# Refining an antibody Fv against a NIPSNAP domain-containing protein

The target is a NIPSNAP domain-containing protein: MITCFIRYEIDPFKKDAFAEYARAWGQVIPRNGVDLIGYFAPHEGSATTAYGVYNIESLAAYEAYRTRLAADPLGQANFDFARRERLFVKEDRVFLKNVSLPHGPKVAP

The starting Fv, numbered sequentially along each chain: VH: QVQLVESGGGVVQPGRSLRLSCAASGFPFSFQSMHWVRQAPGKGLEWVAVIFDNGRTKYSVDSVKGRFTISRDNSKNTLFLQMNSLRAEDTAVYYCAKVGLGYLAPNALAVWGQGTTVTVSS VL: QSVLTQPPSVSAAPGQKVTISCSGSSSNLEKAEFSWYQQLPGTAPKLLIYDNNKRPSGIPDRFSGSKSGTSTTLGITGLQTGDEADYYCGTYDDDTNRWVFGGGTKLTVL

In silico complex, binder last:
Amino acid sequence: MITCFIRYEIDPFKKDAFAEYARAWGQVIPRNGVDLIGYFAPHEGSATTAYGVYNIESLAAYEAYRTRLAADPLGQANFDFARRERLFVKEDRVFLKNVSLPHGPKVAP
Amino acid sequence: QVQLVESGGGVVQPGRSLRLSCAASGFPFSFQSMHWVRQAPGKGLEWVAVIFDNGRTKYSVDSVKGRFTISRDNSKNTLFLQMNSLRAEDTAVYYCAKVGLGYLAPNALAVWGQGTTVTVSS
Amino acid sequence: QSVLTQPPSVSAAPGQKVTISCSGSSSNLEKAEFSWYQQLPGTAPKLLIYDNNKRPSGIPDRFSGSKSGTSTTLGITGLQTGDEADYYCGTYDDDTNRWVFGGGTKLTVL
Repeated sequence: MITCFIRYEIDPFKKDAFAEYARAWGQVIPRNGVDLIGYFAPHEGSATTAYGVYNIESLAAYEAYRTRLAADPLGQANFDFARRERLFVKEDRVFLKNVSLPHGPKVAP
Repeated sequence: QVQLVESGGGVVQPGRSLRLSCAASGFPFSFQSMHWVRQAPGKGLEWVAVIFDNGRTKYSVDSVKGRFTISRDNSKNTLFLQMNSLRAEDTAVYYCAKVGLGYLAPNALAVWGQGTTVTVSS
Repeated sequence: QSVLTQPPSVSAAPGQKVTISCSGSSSNLEKAEFSWYQQLPGTAPKLLIYDNNKRPSGIPDRFSGSKSGTSTTLGITGLQTGDEADYYCGTYDDDTNRWVFGGGTKLTVL
């Protein structure tokens, strides 16, 4: 299990467009089999830094997921929306491991 | 139609450099990991390198680490392989490849270019 | 260090059946999804089998794949002279984030 962090630098005048972009991914990403944690817009500290965050089993699963996403018309439409709107100045993806929490079934209180 | 077209092969002396290109069309290039695979004369396939869509997550076979650099330009739908400090054993046909074709074969190298030949000799 | 081992060559007469084995060296391959590639003389490799046993569109059903543990097998029935090629198994190794290919098997149709 690894976590993909997508860091965006968005146009500060296009936060509503970012929210629309994020809501579309909220539907498309989970139906392509990926555990979406969320999309996060700027609130305080930065006017331009935003994140998309999700869990995936491995880099091989990520490659397969991107192949499915590339064939998804709604995914392609959302990517095209971001390009037409010039929504992002920069986009960067990193793959991290969660090292702070043990894995295992939750115990009911 | 999904297409991958390699270029930039040639004959070079050991220790020299060469840059391969792979022009991609017919699919969302910026969504896809891209791979280089090579084949020495009379030998089998050897995977060389992968670059993920972020342009920063990269892996390569140990024999080329420190000498070869995979890169991509998503605005031009182009994959690159910069080959420095070339050796005779790098002599091969170099293919670019990708996993998947539409929804099919997401875990297999489904699309291959025609290859470009690199010859390293004195 | 995953290794895929194939016989260097196999041969059979037209109309016959042949199998090509591909044996994996590492236990992490028990969950692997294997693929097979055909390389006709002077051409680029072509995907023949994916996900262990599935055929892409345009590949006839006389080509088949199977998996047993860390090994995979390509089957070809009704051999034709046009099947004379090199055949490679391959998989993505999750432990090293690398593709691994077998050494290849030359099929000769006698």

Every structure and binding effect described here is computed rather than measured.

## VH Q to M at position 32 and N to D at position 54

Is this pair of replacements favourable or unfavourable for binding? It is predicted to be strongly unfavourable, so the starting design remains the incumbent, the best so far.

VH Q32 in CDR-H1 and N54 in CDR-H2 hydrogen-bond to the target backbone at R66 and R93, respectively. Neither new side chain can donate a hydrogen bond, but the variant cannot be placed reliably, leaving the cause uncertain.

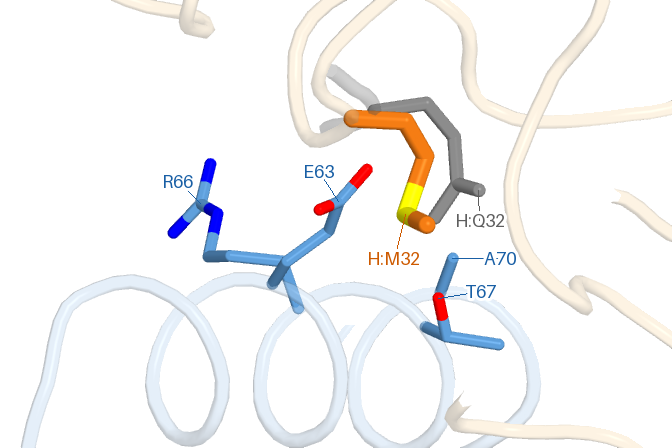
VH Q (gray) to M (orange) at position 32, overlaid on the incumbent's pose near target R66, T67 and A70 (blue). The close-ups each come from a single predicted structure, whose polar contacts are dashed; the description keeps to bonds found in a majority of the models.

## VL R to E at position 98

Is binding enhanced by this replacement? No, predicted binding is greatly diminished, and the incumbent stays.

VL R98 in CDR-L3 has no lasting target contact, and reversing its charge leaves no dependable model of the complex. The contacts do not explain the loss.

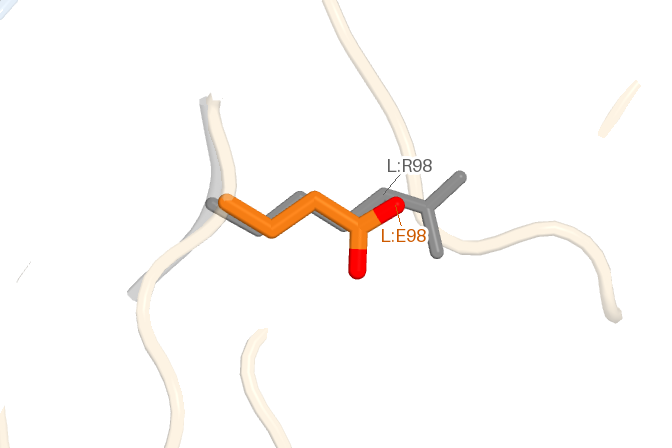
VL R to E at position 98, with no target residue close enough to draw.

## VH P to W at position 28 and F to M at 52; VL D to Q at 94 and N to Y at 97

Should this set go into affinity maturation? No; it is expected to undermine binding severely.

VH P28 rests against target A70, and VH F52 against target L59 and Y62, while both VL residues only graze the surface. Reshaping those nonpolar contacts may spoil the fit, but the variant's placement is uncertain and no replacement can be singled out.

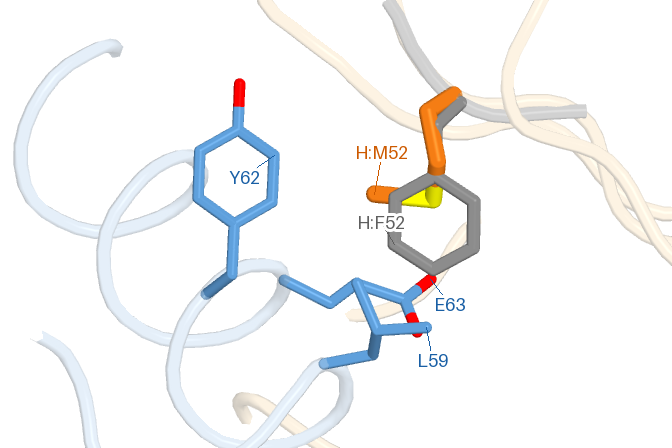
VH F to M at position 52, overlaid on the incumbent's pose near target L59 and Y62.

## VH Y to V at position 103

Is this replacement favourable or unfavourable? Neither; it looks neutral in the prediction, and the incumbent stays.

VH Y103 in CDR-H3 lies against target R68 and A71 and hydrogen-bonds to the latter's backbone. The smaller valine merely brushes target A71, while VH F52 gains contact with target E63. The tyrosine's contacts therefore seem dispensable here.

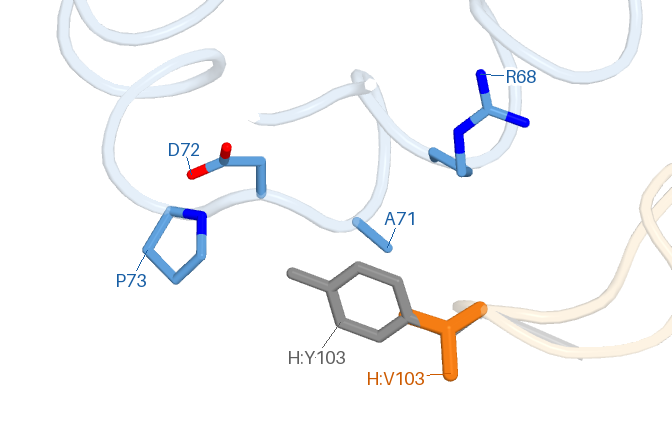
VH Y to V at position 103, near target R68 and A71.

## VH P to K at position 28 and N to D at position 54

Does this pair enhance binding? No, modelled binding falls sharply, and both are dropped.

A flexible, charged lysine replaces the rigid proline beside target A70, and VH position 54 again loses the amide bonded to target R93's backbone. Without a trustworthy bound structure, either could be responsible.

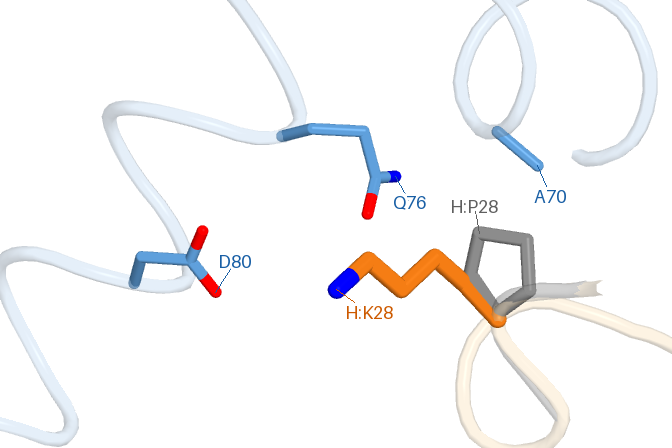
VH P to K at position 28, overlaid on the incumbent's pose near target A70 and Q76.

## VH F to Q at position 31

Should this replacement be carried forward? No; it is predicted to undermine binding badly.

VH F31 nestles against target R66, L69, A70 and F79, and its backbone hydrogen-bonds to that arginine. The glutamine variant finds no convincing placement, suggesting that a polar amide is a poor substitute for a ring on this largely hydrophobic patch.

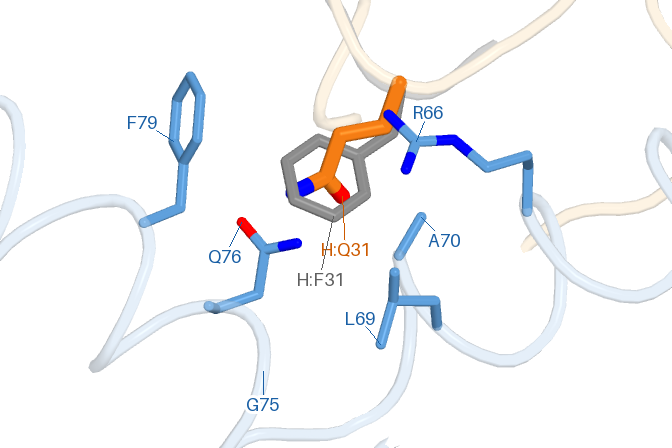
VH F to Q at position 31, overlaid on the incumbent's pose near target L69, A70 and F79.

## VH Q to R at position 32; VL N to F at position 97

Is this combination favourable or unfavourable? Unfavourable, by prediction, so the incumbent stands.

Arginine would bring positive charge near target R66, whose backbone VH Q32 binds. Phenylalanine adds bulk where VL N97 skims target L59. Repulsion or crowding is plausible, though no reliable complex shows either.

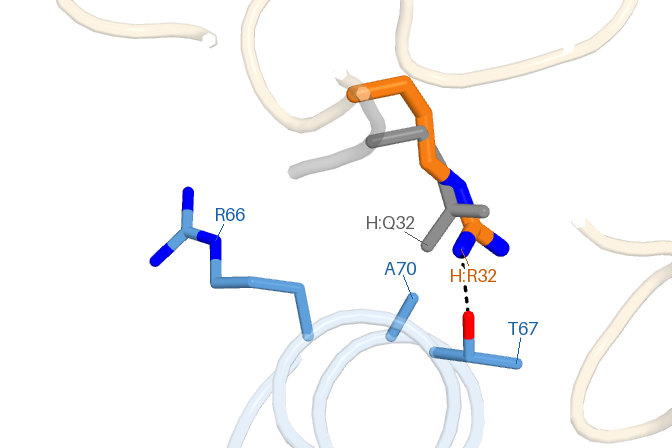
VH Q to R at position 32, near target R66, T67 and A70.

## VH Q to G at position 32 and F to L at position 52

Is binding enhanced in this variant? No, computed binding is much diminished, and neither replacement is kept.

Glycine removes the side chain that reaches target R66's backbone, and leucine offers target L59 and Y62 less surface than phenylalanine. Both losses could matter, but the new arrangement is unresolved.

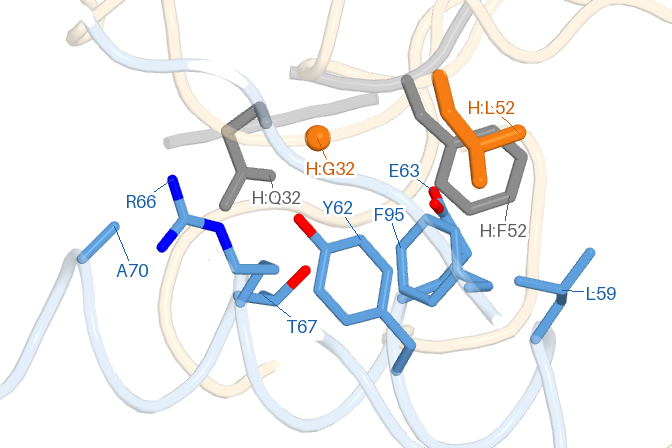
VH Q to G at position 32 and F to L at 52, near target L59, Y62 and R66.

## VH F to L at position 31, Y to E at 59, V to Y at 99 and Y to V at 103

Do these belong in affinity maturation? No; together they are expected to weaken binding greatly.

VH F31 loses its ring, an acid replaces VH Y59 beside hydrophobic target L59, and VH V99 grows bulkier beside target E63. The variant has no credible pose. Since valine at VH position 103 looks neutral alone, suspicion falls on the other three.

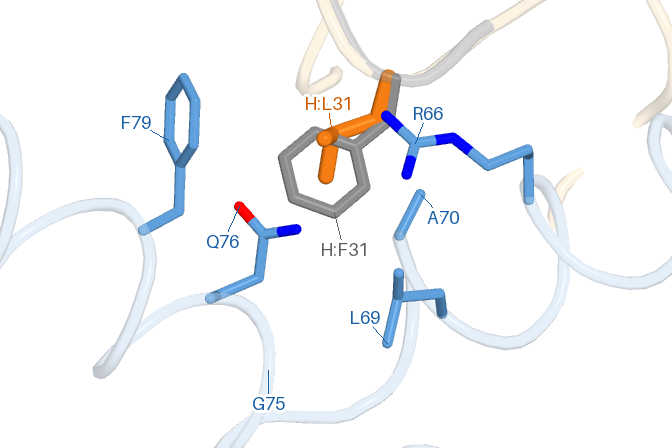
VH F to L at position 31, overlaid on the incumbent's pose near target L69, A70 and F79.

## VH Y to K at position 103; VL W to R at position 99

Is this pair favourable or unfavourable? It is predicted to be strongly favourable, and the variant becomes the incumbent.

VL W99 has no persistent target contact, whereas arginine there forms a salt bridge with target E63. VH K103 gives up the tyrosine's contacts. Elsewhere, VH S33 gains a hydrogen bond to target E63, VH Q32 meets target A70, and the VH P106 backbone bonds to target T67. Pairing the target's glutamate with a positive charge is the likeliest explanation, although the arginine is not tested alone.

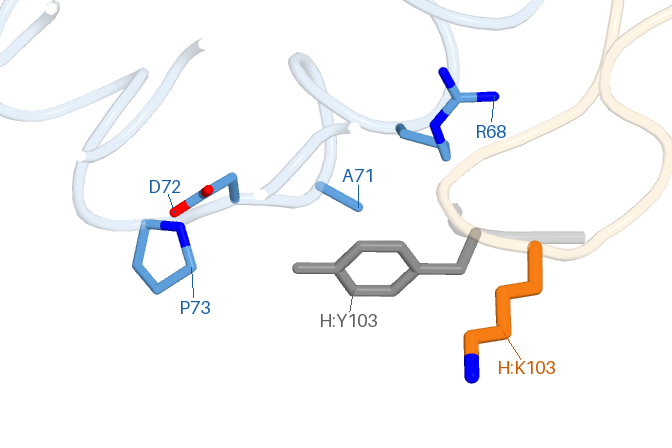
VH Y to K at position 103, near target R68, A71 and D72.

## VH N to D at position 54 and K to Y at position 103

Do these replacements enhance binding? No, predicted binding is diminished, and the incumbent holds.

VH Y103 regains its packing and hydrogen bond with target A71, and VH F52 meets target E63. However, VH D54 hardly reaches target R93, losing the asparagine's bond to its backbone. That loss may outweigh the gains.

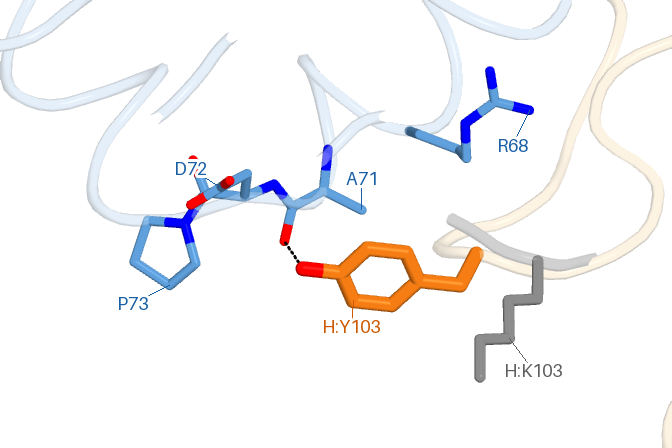
VH K to Y at position 103, near target R68 and A71.

## VH D to Q at position 53 and G to L at position 102

Should this pair go forward? No; it is computed to undermine binding heavily.

VH D53 forms salt bridges with target R66 and R93 and hydrogen-bonds to target Y62. VH G102 bonds backbone to backbone with target T67. Neutral glutamine cannot keep the salt bridges, and leucine may distort CDR-H3, but the complex is too uncertain to confirm either cause.

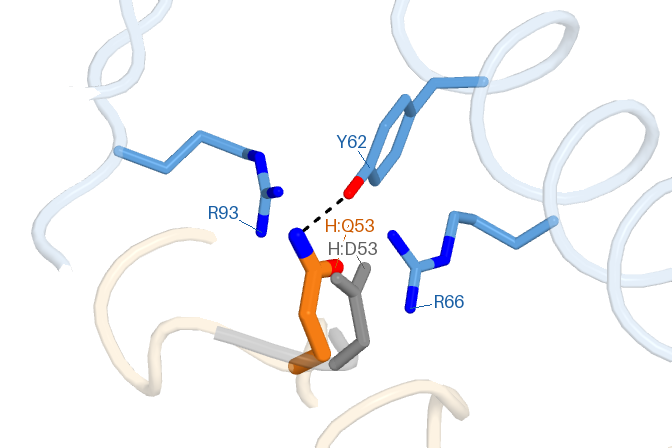
VH D to Q at position 53, near target Y62, R66 and R93.

## VH F to Y at position 31, S to A at 33, T to V at 57 and N to Y at 107

Is this set favourable or unfavourable? The prediction is unfavourable, and nothing is kept.

VH Y31 preserves the phenylalanine's contacts, VH V57 settles against target F95, and VH Y107 covers target A60, A61 and A64. Yet hydrogen bonds vanish between VH S33 and target E63, and between VH N107 and target A60's backbone, while those around target T67 rearrange. The added packing apparently fails to repay the lost polar contacts.

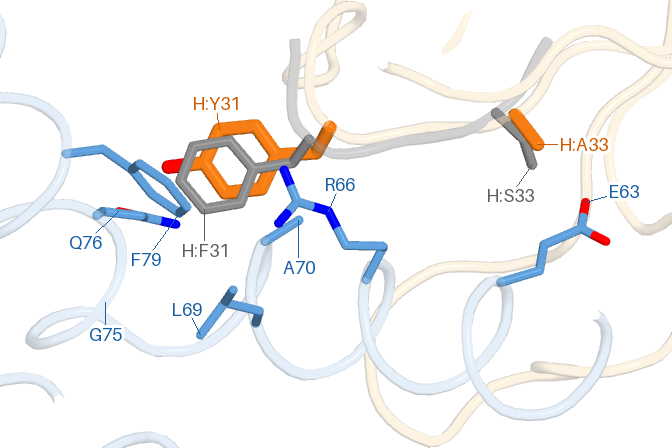
VH F to Y at position 31 and S to A at 33, near target E63, L69 and F79.

## VH Q to M at position 32, N to D at 54, R to K at 56 and K to Y at 103

Is binding enhanced by this combination? Yes, modelled binding is enhanced, and all four enter the incumbent.

VH M32 trades glutamine's hydrogen bond to target T67 for packing there, still touching target A70. VH D54 now forms a salt bridge with target R93, VH K56 preserves the one with target D92, and VH Y103 leans on target R68. The VL D94 backbone also gains a bond to target S58.

Three of these replacements appear in earlier losing steps, so context seems to matter. Adding VH M32 and K56 turns the unfavourable VH D54 and Y103 pair into a predicted gain, though their separate shares are unknown.

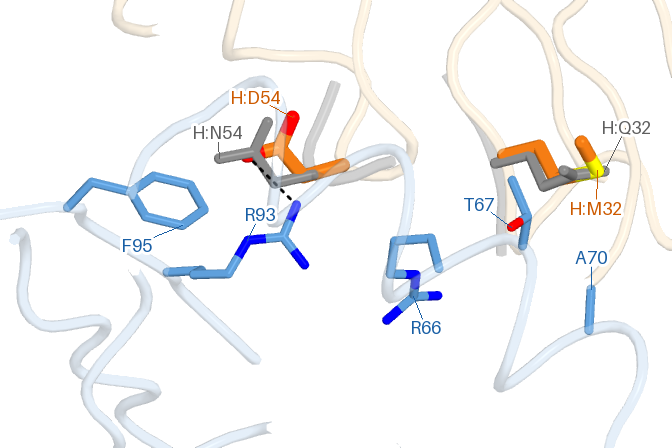
VH Q to M at position 32 and N to D at 54, near target T67, A70 and R93.

## VH L to E at position 104

Should this replacement go into affinity maturation? Yes; it is predicted to boost binding and joins the incumbent.

Neither leucine nor glutamate at this CDR-H3 position holds a target contact, so contacts do not explain the gain. Glutamate might suit a solvent-facing site better.

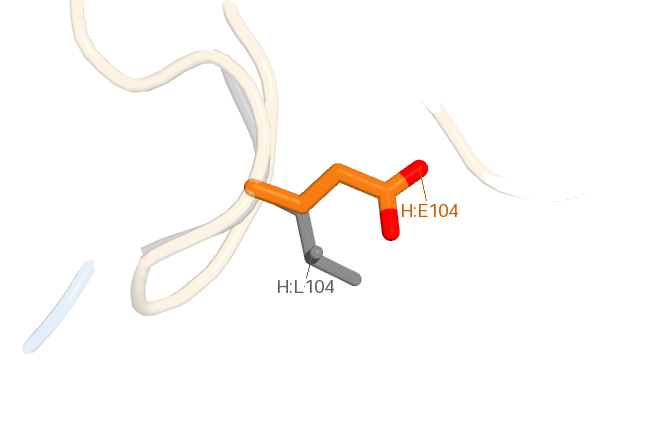
VH L to E at position 104, with no target residue close enough to draw.

## The final design and what the predictions favour

The best design carries VH M32, D54, K56 and E104 with VL R99, and is predicted to bind far better than the start, through a confidently modelled interface.

Its sequence: VH: QVQLVESGGGVVQPGRSLRLSCAASGFPFSFMSMHWVRQAPGKGLEWVAVIFDDGKTKYSVDSVKGRFTISRDNSKNTLFLQMNSLRAEDTAVYYCAKVGLGYEAPNALAVWGQGTTVTVSS VL: QSVLTQPPSVSAAPGQKVTISCSGSSSNLEKAEFSWYQQLPGTAPKLLIYDNNKRPSGIPDRFSGSKSGTSTTLGITGLQTGDEADYYCGTYDDDTNRRVFGGGTKLTVL

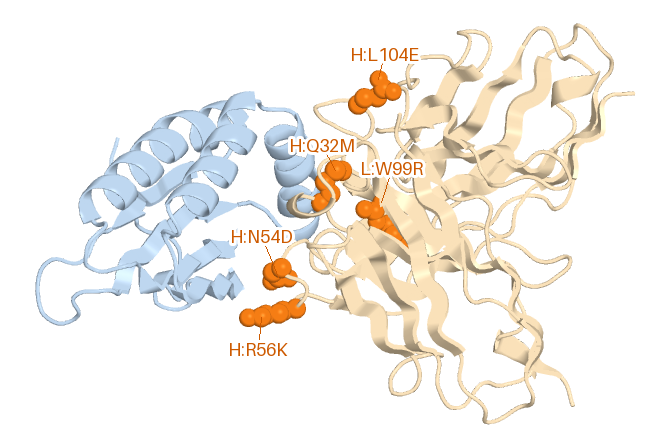
The final complex, with the target pale blue, the binder pale orange and side chains differing from the start as orange spheres.

The predictions favour matching the target's charges. Target E63 takes a positive partner at VL 99 and hydrogen-bond donors at VH 33, 35 and 107 and VL 97. Target R66 and R93 pair with aspartate at VH 53, and target D92 with a basic residue at VH 56. Aspartate at VH 54 features in a gain only alongside VH M32, VH K56 and VL R99.

They also favour aromatic rings at VH 31, against target L69, A70 and F79, and at VH 52 and 59, around target L59. VH 103 appears more tolerant. Avoid glutamine at VH 31 and glutamate at VL 98. On the weaker evidence of combined replacements, also avoid removing the ring at VH 52, neutralising VH 53, or trading hydrogen bonds at VH 33 and 107 for nonpolar packing.